Student: Which surface of the target, a DUF1273 domain-containing protein from Clostridia, does this antibody Fv cover?

Target: MPRESTACFTGHRPEKLPWGYNEADMRCFVLKAELSKMILQAYGCGYTHFIAGGALGADMYAAEAVLELKRTHTDITLELALPFPTFNMNLRGELRERFDTIVLRADKATVCAESYTPYAYMRRNAYMVDSSELLIAIYDHRPGGTKNTVEYARKKGRGIWLLHP

Starting design: VH: EVQLVESGGGLVQPGGSLRLSCAASGFTSILDITHWVRQAPGKGLEWVASINALGVRTSYADSVKGRFTISADTSKNTAYLQMNSLRAEDTAVYYCARSRDYTIPGSGGALPLYYWGQGTLVTVSS VL: DIQMTQSPSSLSASVGDRVTITCRASQSIGYDLAWYQQKPGKAPKLLIYSASRLYSGVPSRFSGSRSGTDFTLTISSLQPEDFATYYCQQDYGPRYPTTFGQGTKVEIK

This is the structural model for those sequences.
């Protein structure tokens, strides 16, 4: 897919979100609605390929929002960018079923290292930014992987659209 | 590293049944696809069936459709080929092989049959 | 069904020779073609995928190319361990059955 029509996502895991793992919180519903609107706006700007990570929290919100919009916008495609092949295989129950469903419905998967390494997550984040013209970030300026990804996107001259959780 | 070990081959009469197993050891991924490929004595390779790691998507060669069933047990990292109504032309070494339905940046696209087992012989004879 | 026509069926060559094997698809398959090596009594091994990409650990003397529906495996300088049977395979994704060519046996002259 051309970089010029590709957008990617970054954002916090549940531990850094105001509602944590409680997605029934109204703030989570509001964020998801705003995320869906932003994805549709990106689509209106010519972005048709979306790259999301598979982590709990922002990554899954983004993947699910893209998959929902795909139902009515059939030229939208989802790519999952995972850090290593066994990523999330330790998940159980509903969280695992959720991840498995996203994997099954995605159009493409990219795995950024052949096995776990300390750097696999950073390589995955760099891959997403390197492949995209736009980064949509669920981000509140706190230190961590999301901040590092946003700064990398700025260094690369990518567009950055922010959603405050 | 992945290793694939087939088992369950043997001698069976025409019309009989046999169940082959493909046990994986080492690293596996939800994005792996398991295949059965057979090779009759002195002949080339023939694809038989495929199944994804979730057990949801299966496909079969026309020559075996309706007679063979592929399945997977993810808790055991094992795929199975149930072979019914066996015929003499089903005589072959049966290999299991693995492809991956994902790419690795810098390494190119999805990989076709990048790991193969050693094979198990099925002989269909009266 | 997609037919893969592989040629030649066998060839004789000496160590150091440049060897070329061809495979033709009966319809367009893009770059969805793989090459495998098989030695007697052993399972096949992947050499080339996506028509021209070298699989990890495969010596650089192996290469693949595409021209339309014609695909070529080349061994630039044949080595003693390269005497084997070679198969092409179309892998046109989950919508089509995968199909192998009939094989090419490379023998020592």
């Amino acid at each position: 897919m051309p970089r010029e029509s590709t957008a990617c996502f970054t954002g916090h895991r549940p531990e850094k979100l105001p509602w944590g793992y409680n997605e029934a919180d109204m703030r989570c519903f509001v964020l998801k609605a705003e995320l869906s609107k932003m994805i549709l706006q990106a689509y209106g700007c010519g972005y048709t390929h979306f790259i999301a990570g598979g982590a709990l929290g922002a990554d899954m919100y983004a993947a699910e929002a893209v998959l929902e919009l795909k139902r009515t916008h059939t030229d939208i495609t989802l790519e999952l960018a995972l850090p290593f092949p066994t990523f999330n295989m330790n998940l159980r129950g509903e969280l695992r079923e959720r991840f498995d469903t996203i994997v099954l419905r995605a159009d493409k998967a990219t795995v950024c290292a052949e096995s776990y390494t300390p750097y696999a997550y950073m390589r995955r984040n760099a891959y997403m930014v390197d492949s995209s013209e736009l980064l949509i970030a669920i981000y509140d300026h706190r230190p961590g992987g999301t901040k590092n990804t946003v700064e990398y996107a700025r260094k690369k001259g990518r567009g950055i659209w922010l959603l405050h959780p | 590293e992945v290793q694939l070990v087939e088992s369950g081959g043997g001698l069976v009469q025409p019309g009989g049944s046999l169940r082959l197993s493909c046990a994986a050891s080492g690293f596996t991924s939800i994005l792996d696809i398991t295949h059965w490929v057979r090779q009759a004595p002195g002949k080339g390779l023939e694809w038989v069936a495929s199944i994804n790691a979730l057990g949801v998507r299966t496909s079969y060669a026309d020559s075996v459709k309706g007679r063979f069933t592929i399945s997977a047990d993810t808790s055991k990292n094992t795929a199975y080929l149930q072979m019914n109504s066996l015929r003499a032309e089903d005589t072959a070494v049966y290999y299991c092989a693995r492809s991956r339905d994902y790419t690795i940046p810098g390494s190119g696209g999805a990989l076709p049959l990048y790991y193969w087992g050693q094979g198990t012989l099925v002989t269909v004879s009266s | 069904d997609i037919q893969m026509t592989q040629s030649p069926s066998s060839l004789s060559a000496s160590v150091g020779d440049r060897v070329t094997i061809t495979c033709r698809a009966s319809q367009s398959i893009g770059y969805d073609l793989a090459w495998y090596q098989q030695k007697p009594g052993k399972a096949p091994k992947l050499l080339i995928y996506s028509a021209s990409r070298l699989y990890s650990g495969v010596p650089s003397r192996f290469s693949g190319s595409r021209s339309g529906t014609d695909f070529t495996l080349t061994i630039s300088s044949l080595q003693p361990e390269d005497f084997a049977t070679y198969y092409c395979q179309q892998d046109y994704g989950p919508r089509y059955p995968t199909t192998f060519g009939q094989g090419t046996k490379v023998e020592i002259k």

Tutor: The heavy-chain loops cover a strand around the target's Ala109 to Val111, a loop around Pro85, and a helix bearing Val103 and Leu104. Numbering runs sequentially along each chain, not by an antibody scheme. Every structure and shift in binding here comes from computation, not measurement.

Student: The first trial makes heavy-chain L54F and P105Y. Leu54 rests on the target's Asp100 and Leu104, and Pro105 on its Thr110, Cys112 and Tyr127. Is this likely to harm binding?

Tutor: Yes, likely harmful, so the start remains the incumbent, our best so far. No reliable pose emerges. Either aromatic ring may be too bulky, or the loop may miss proline's rigidity.

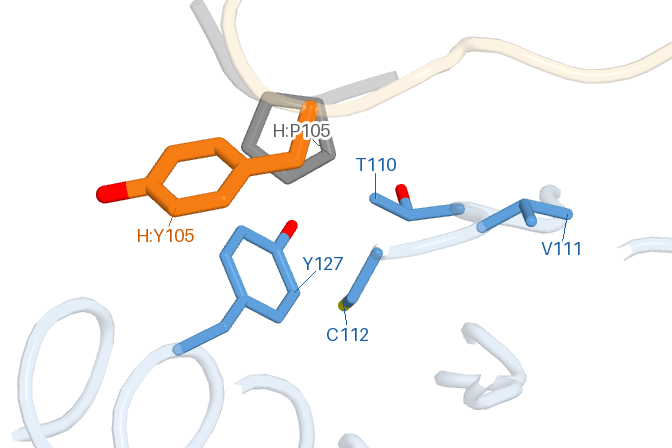
Heavy-chain P105Y near the target's Thr110, Cys112 and Tyr127, with the old side chain gray, the new one orange and target residues blue. The close-ups each come from a single predicted structure, whose polar contacts are dashed; the discussion ignores those that don't recur across predictions.

Student: Heavy-chain D32Y and A110F replace residues with no steady hold on the target. Gain, loss or no change?

Tutor: A predicted gain, and both carry forward. Neither new ring engages the target, while heavy-chain Phe27 leaves target Thr86 and heavy-chain Thr103 loses a hydrogen bond to target Thr110. The contacts don't explain the gain.

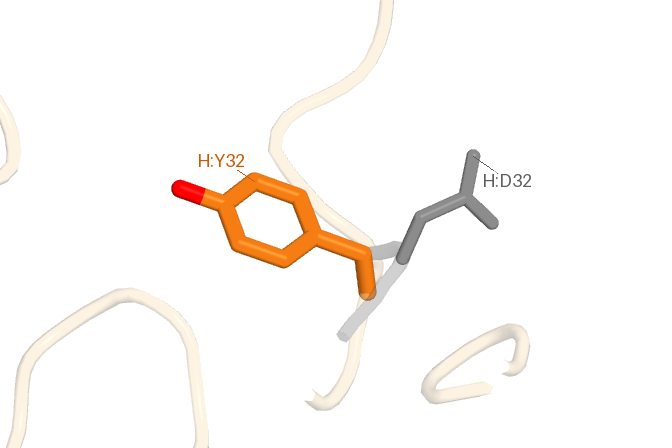
Heavy-chain D32Y, with no target residue close enough to draw.

Student: Heavy-chain Tyr102 lies against the target's Pro85, Ala109 and Val111, and Thr103 pairs backbone to backbone with the last two. Real talk, are Y102H and T103L bad news?

Tutor: Yes, predicted binding suffers badly, and the pose becomes uncertain. Smaller, more polar histidine may cover that nonpolar patch poorly, though leucine could share the blame.

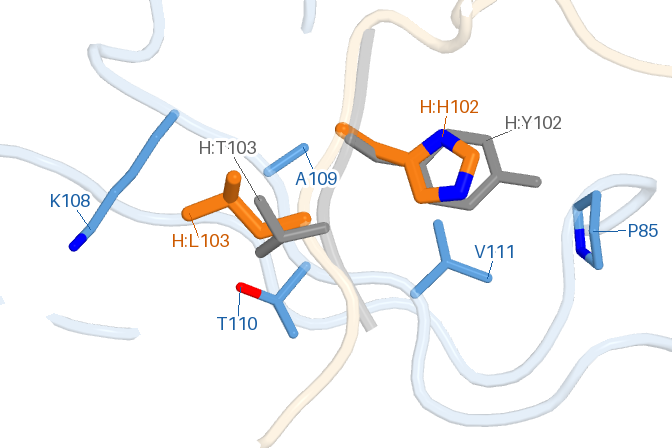
Heavy-chain Y102H and T103L beside the target's Pro85 and Lys108 to Val111.

Student: Heavy-chain Thr28 grazes the target's Thr86 and Met89, while light-chain Pro94 has no stable contact. After T28Q and P94R, does the binder attach better?

Tutor: Yes, it is predicted to, and both join the incumbent. Gln28 only brushes the same residues and Arg94 finds no partner, so the cause is unclear.

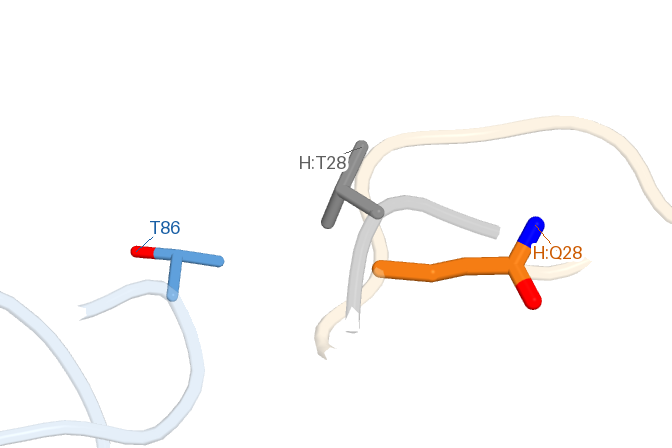
Heavy-chain T28Q near the target's Thr86.

Student: Heavy-chain Ile30 sits against the target's Met89 and Val103, and Pro105 still meets its Thr110, Cys112 and Tyr127. Do I30K and P105N weaken the interaction?

Tutor: Yes, greatly, in the prediction, leaving no trustworthy pose. Both put polar groups where hydrocarbon was packed, which probably costs water contacts without repayment.

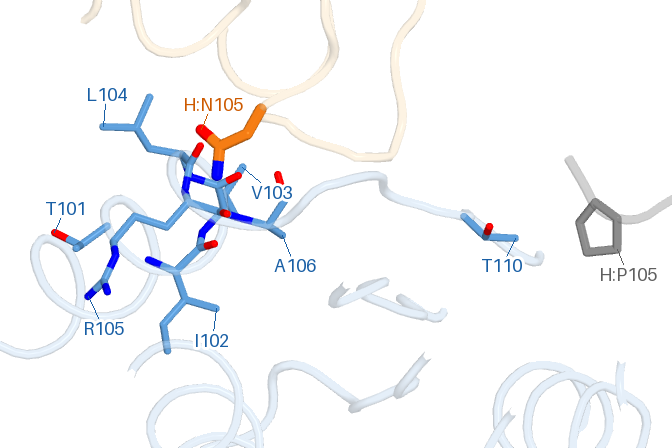
Heavy-chain P105N laid onto the earlier design's pose, with the target's Thr101 to Ala106 and Thr110.

Student: Heavy-chain Arg57 hydrogen-bonds to the backbone of target Leu104. Heavy-chain Thr103 has its backbone pairing and, in this incumbent, the bond to target Thr110 again. Are R57Y and T103L likely to hurt?

Tutor: Yes, likely harmful. Tyr57 loses hold of the target. Leu103 keeps the backbone pairing but, lacking a hydroxyl, drops the Thr110 bond. Either loss could matter. The milder setback suggests that Y102H contributed when T103L appeared earlier.

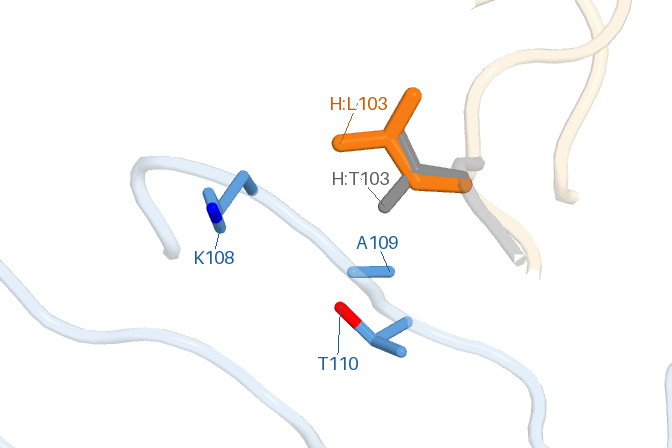
Heavy-chain T103L beside the target's Lys108, Ala109 and Thr110.

Student: Heavy-chain Ser29 touches target Pro85 and hydrogen-bonds to its backbone, while Ile30 leans on the target's Met89 and Val103. Gain, loss or no change from S29R and I30N?

Tutor: A large predicted loss, with no dependable pose. Arginine may crowd serine's spot, and asparagine seems ill suited to isoleucine's greasy neighbours.

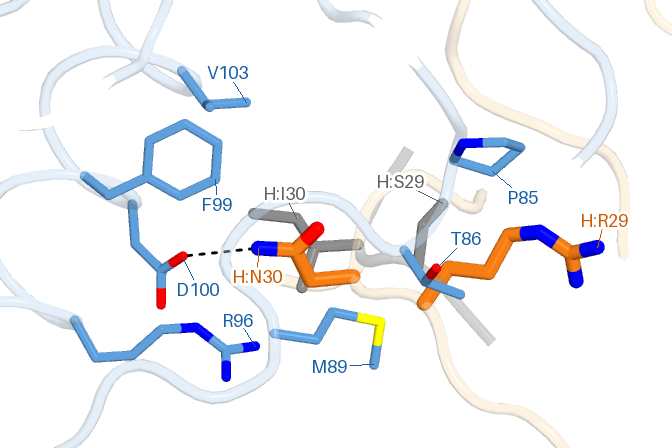
Heavy-chain S29R and I30N among target residues including Pro85, Met89 and Val103.

Student: Heavy-chain Y102E and T103G alter the residues holding the target's Pro85 and its Ala109 to Val111 strand. Bad news for binding?

Tutor: Yes, modelled binding falls sharply, and the pose is in doubt. Glutamate would bring charge to a nonpolar patch, and flexible glycine may loosen the backbone pairing.

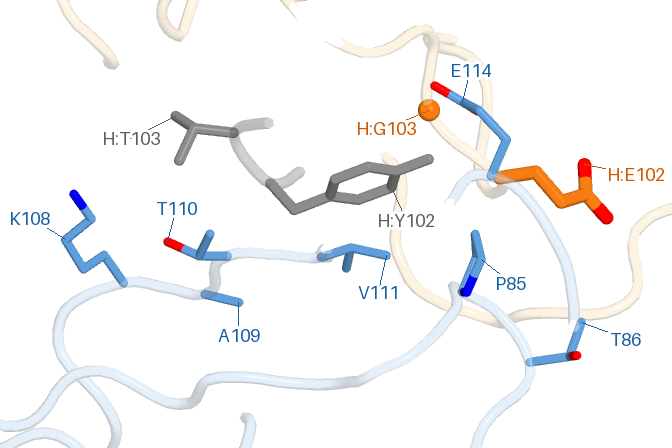
Heavy-chain Y102E and T103G laid onto the earlier design's pose, near the target's Pro85 and Ala109 to Val111.

Student: Heavy-chain Ile30 contacts the target's Met89 and Val103, and heavy-chain Arg100 forms a salt bridge with target Glu114. Does the binder attach better after I30T and R100L?

Tutor: No, it is expected to attach far less well. Thr30 trades that packing for a hydrogen bond to target Asp100, and Leu100 loses the bridge. Every polar replacement for Ile30 has accompanied a large loss, suggesting its nonpolar bulk matters.

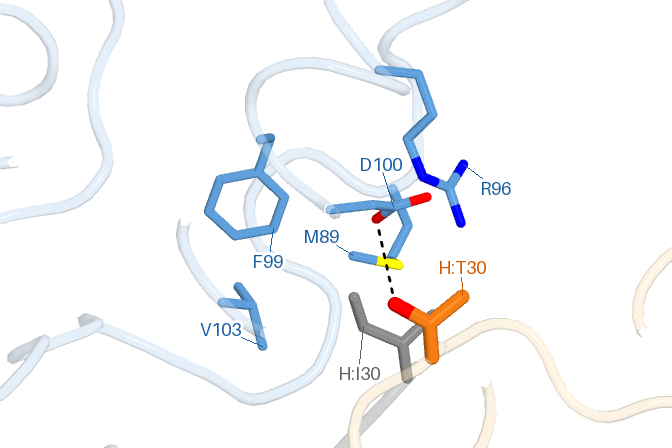
Heavy-chain I30T near the target's Met89, Asp100 and Val103.

Student: Heavy-chain R57K and R100A remove the arginines bonded to the target's Leu104 backbone and Glu114. Does that weaken the interaction?

Tutor: No, it is essentially unaffected in the prediction, and the incumbent stays. Both contacts vanish and the binder shifts. Heavy-chain Gln28 now hydrogen-bonds to the backbone of the target's Pro85 and Phe87 and touches its Met89, while heavy-chain Ser29 releases Pro85 and Ile30 leaves Met89. The arginines look dispensable, which points further toward Ile30 in the previous trial, though the shift may compensate.

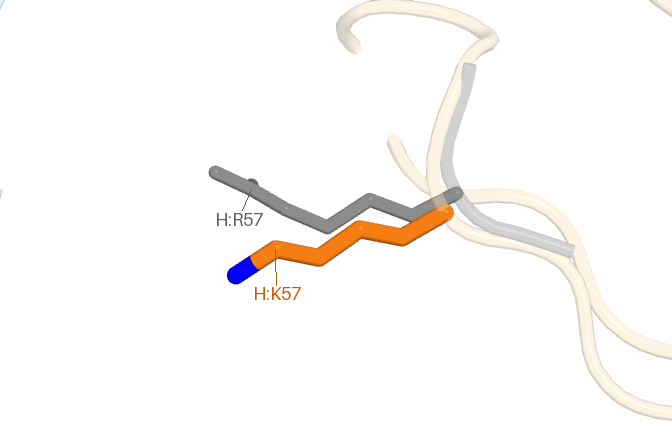
Heavy-chain R57K, with the old binder laid onto the new pose and no target residue close enough to draw.

Student: Heavy-chain Phe27 now has no steady contact, and Leu54 rests on the target's Asp100 and Leu104. Are F27L and L54K likely to be harmful?

Tutor: No, likely beneficial, and both enter the incumbent. Leu27 grazes target Met89. Lys54 keeps only target Leu104, plausibly laying its hydrocarbon stem there with its charge in water. The binder shifts, with Gln28 taking over from Ser29 and Ile30 as in the last trial. That shift brought no net gain then, so it may not explain this one.

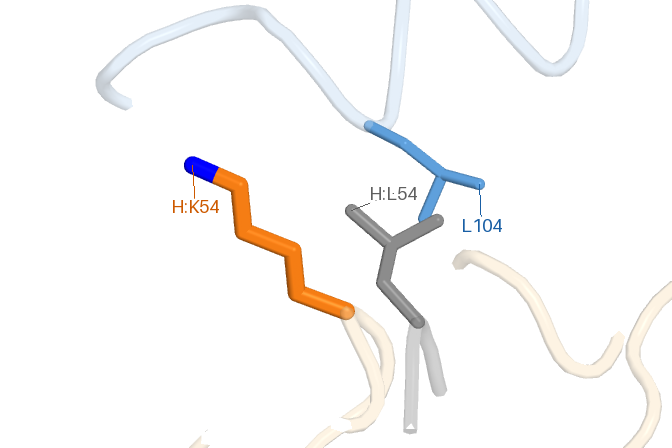
Heavy-chain L54K beside the target's Leu104, with the old binder laid onto the new pose.

Student: Neither heavy-chain Ser107 nor light-chain Tyr55 holds the target. Gain, loss or no change from S107R and Y55Q?

Tutor: No change is predicted, so neither is kept. Gln55 makes no lasting contact. Arg107 forms a salt bridge with target Glu114, but competition from water may leave it worth little.

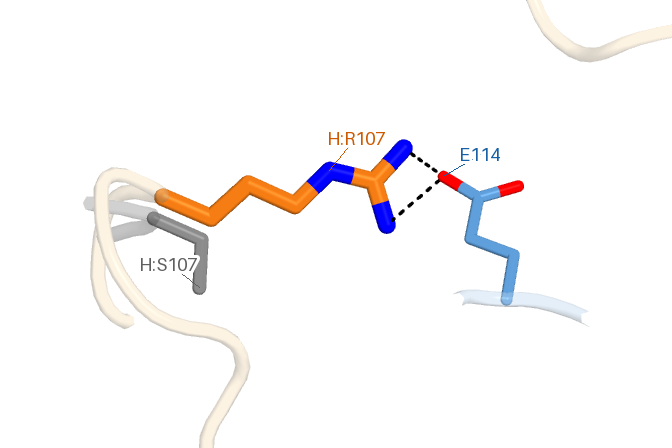
Heavy-chain S107R near the target's Glu114.

Student: Heavy-chain Lys54 lies on target Leu104, and heavy-chain Ile104 skims the target's Val111 and Glu114. Are K54V and I104V bad news?

Tutor: Yes, predicted binding suffers. Val54 hardly reaches the target's leucine, while Val104 skims the same residues as before. Lost reach at 54 is a plausible cause, but it isn't isolated.

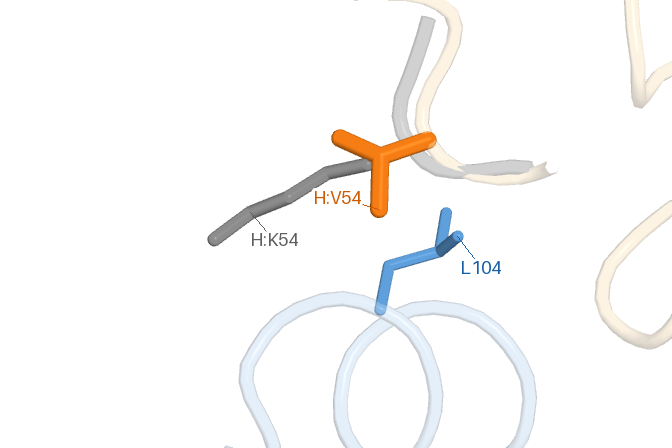
Heavy-chain K54V beside the target's Leu104.

Student: In this incumbent, heavy-chain Arg100 and light-chain Tyr55 both lack steady contacts. Does the binder attach better with R100Y and Y55Q?

Tutor: No, about as before in the prediction, so the incumbent stands. Neither replacement engages the target, which probably explains the indifference.

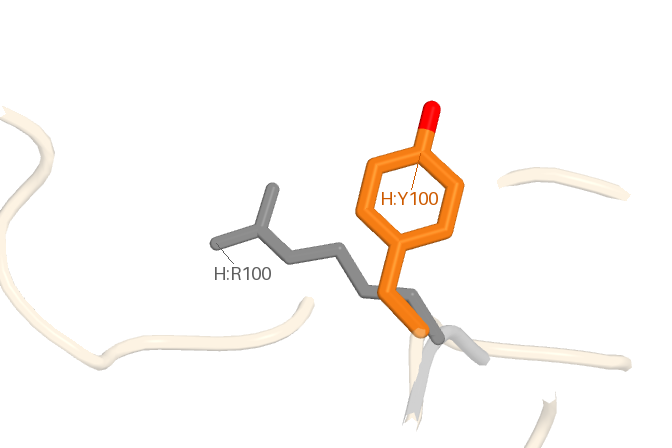
Heavy-chain R100Y, with no target residue close enough to draw.

Student: Heavy-chain Tyr102 covers the target's Ala109 and Val111, and Ile104 brushes its Val111 and Glu114. Do Y102V and I104V weaken the interaction?

Tutor: Yes, the modelled interaction weakens greatly, although both valines keep those neighbours. Heavy-chain Arg100 regains its bridge to target Glu114, and heavy-chain Thr103 touches target Thr110 without the hydrogen bond. I104V accompanied a smaller loss earlier, so I suspect the missing tyrosine ring.

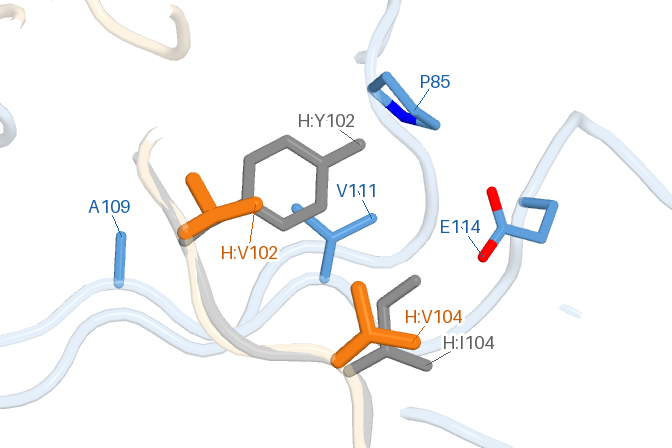
Heavy-chain Y102V and I104V near the target's Pro85, Ala109, Val111 and Glu114.

Student: Which design comes out best overall?

Tutor: The one with heavy-chain F27L, T28Q, D32Y, L54K and A110F plus light-chain P94R. It has a confident modelled interface and is predicted to bind far better than the start.

Final design: VH: EVQLVESGGGLVQPGGSLRLSCAASGLQSILYITHWVRQAPGKGLEWVASINAKGVRTSYADSVKGRFTISADTSKNTAYLQMNSLRAEDTAVYYCARSRDYTIPGSGGFLPLYYWGQGTLVTVSS VL: DIQMTQSPSSLSASVGDRVTITCRASQSIGYDLAWYQQKPGKAPKLLIYSASRLYSGVPSRFSGSRSGTDFTLTISSLQPEDFATYYCQQDYGRRYPTTFGQGTKVEIK

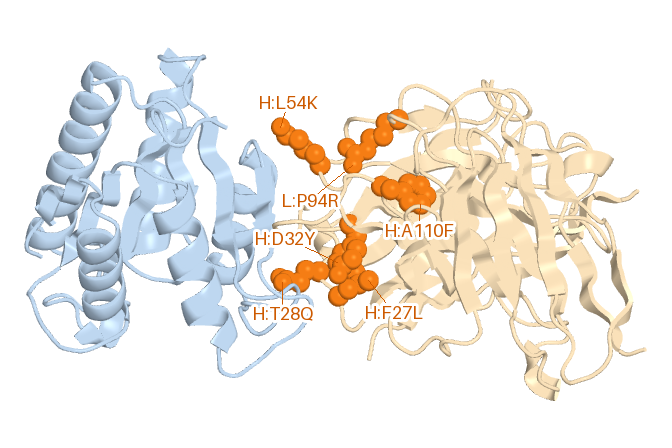
The whole final complex, with the target pale blue, the binder pale orange and side chains that differ from the start as orange spheres.

Student: So what does this target want from a binder?

Tutor: The predictions favor a heavy-chain grip on three features, though paired changes leave individual credit uncertain. On the target's strand, they favor aromatic Tyr102 over Ala109 and Val111, Thr103 pairing with that backbone and hydrogen-bonding to Thr110, and compact Pro105 against Thr110, Cys112 and Tyr127.

On the target's helix, they favor nonpolar Ile30 against Phe99, Asp100, Val103 and Leu104, and a long, flexible side chain such as Lys54 reaching Leu104. At the target's loop, the binder's Gln28 offers an amide to the Pro85 and Phe87 backbone and to nearby Arg96, while its Leu31 covers Leu82 and Pro85.

They argue against polar residues at heavy-chain 30, smaller or charged ones at 102, replacing Thr103 or Pro105, and valine or phenylalanine at 54. Salt bridges to the target's Glu114 bring no evident predicted benefit.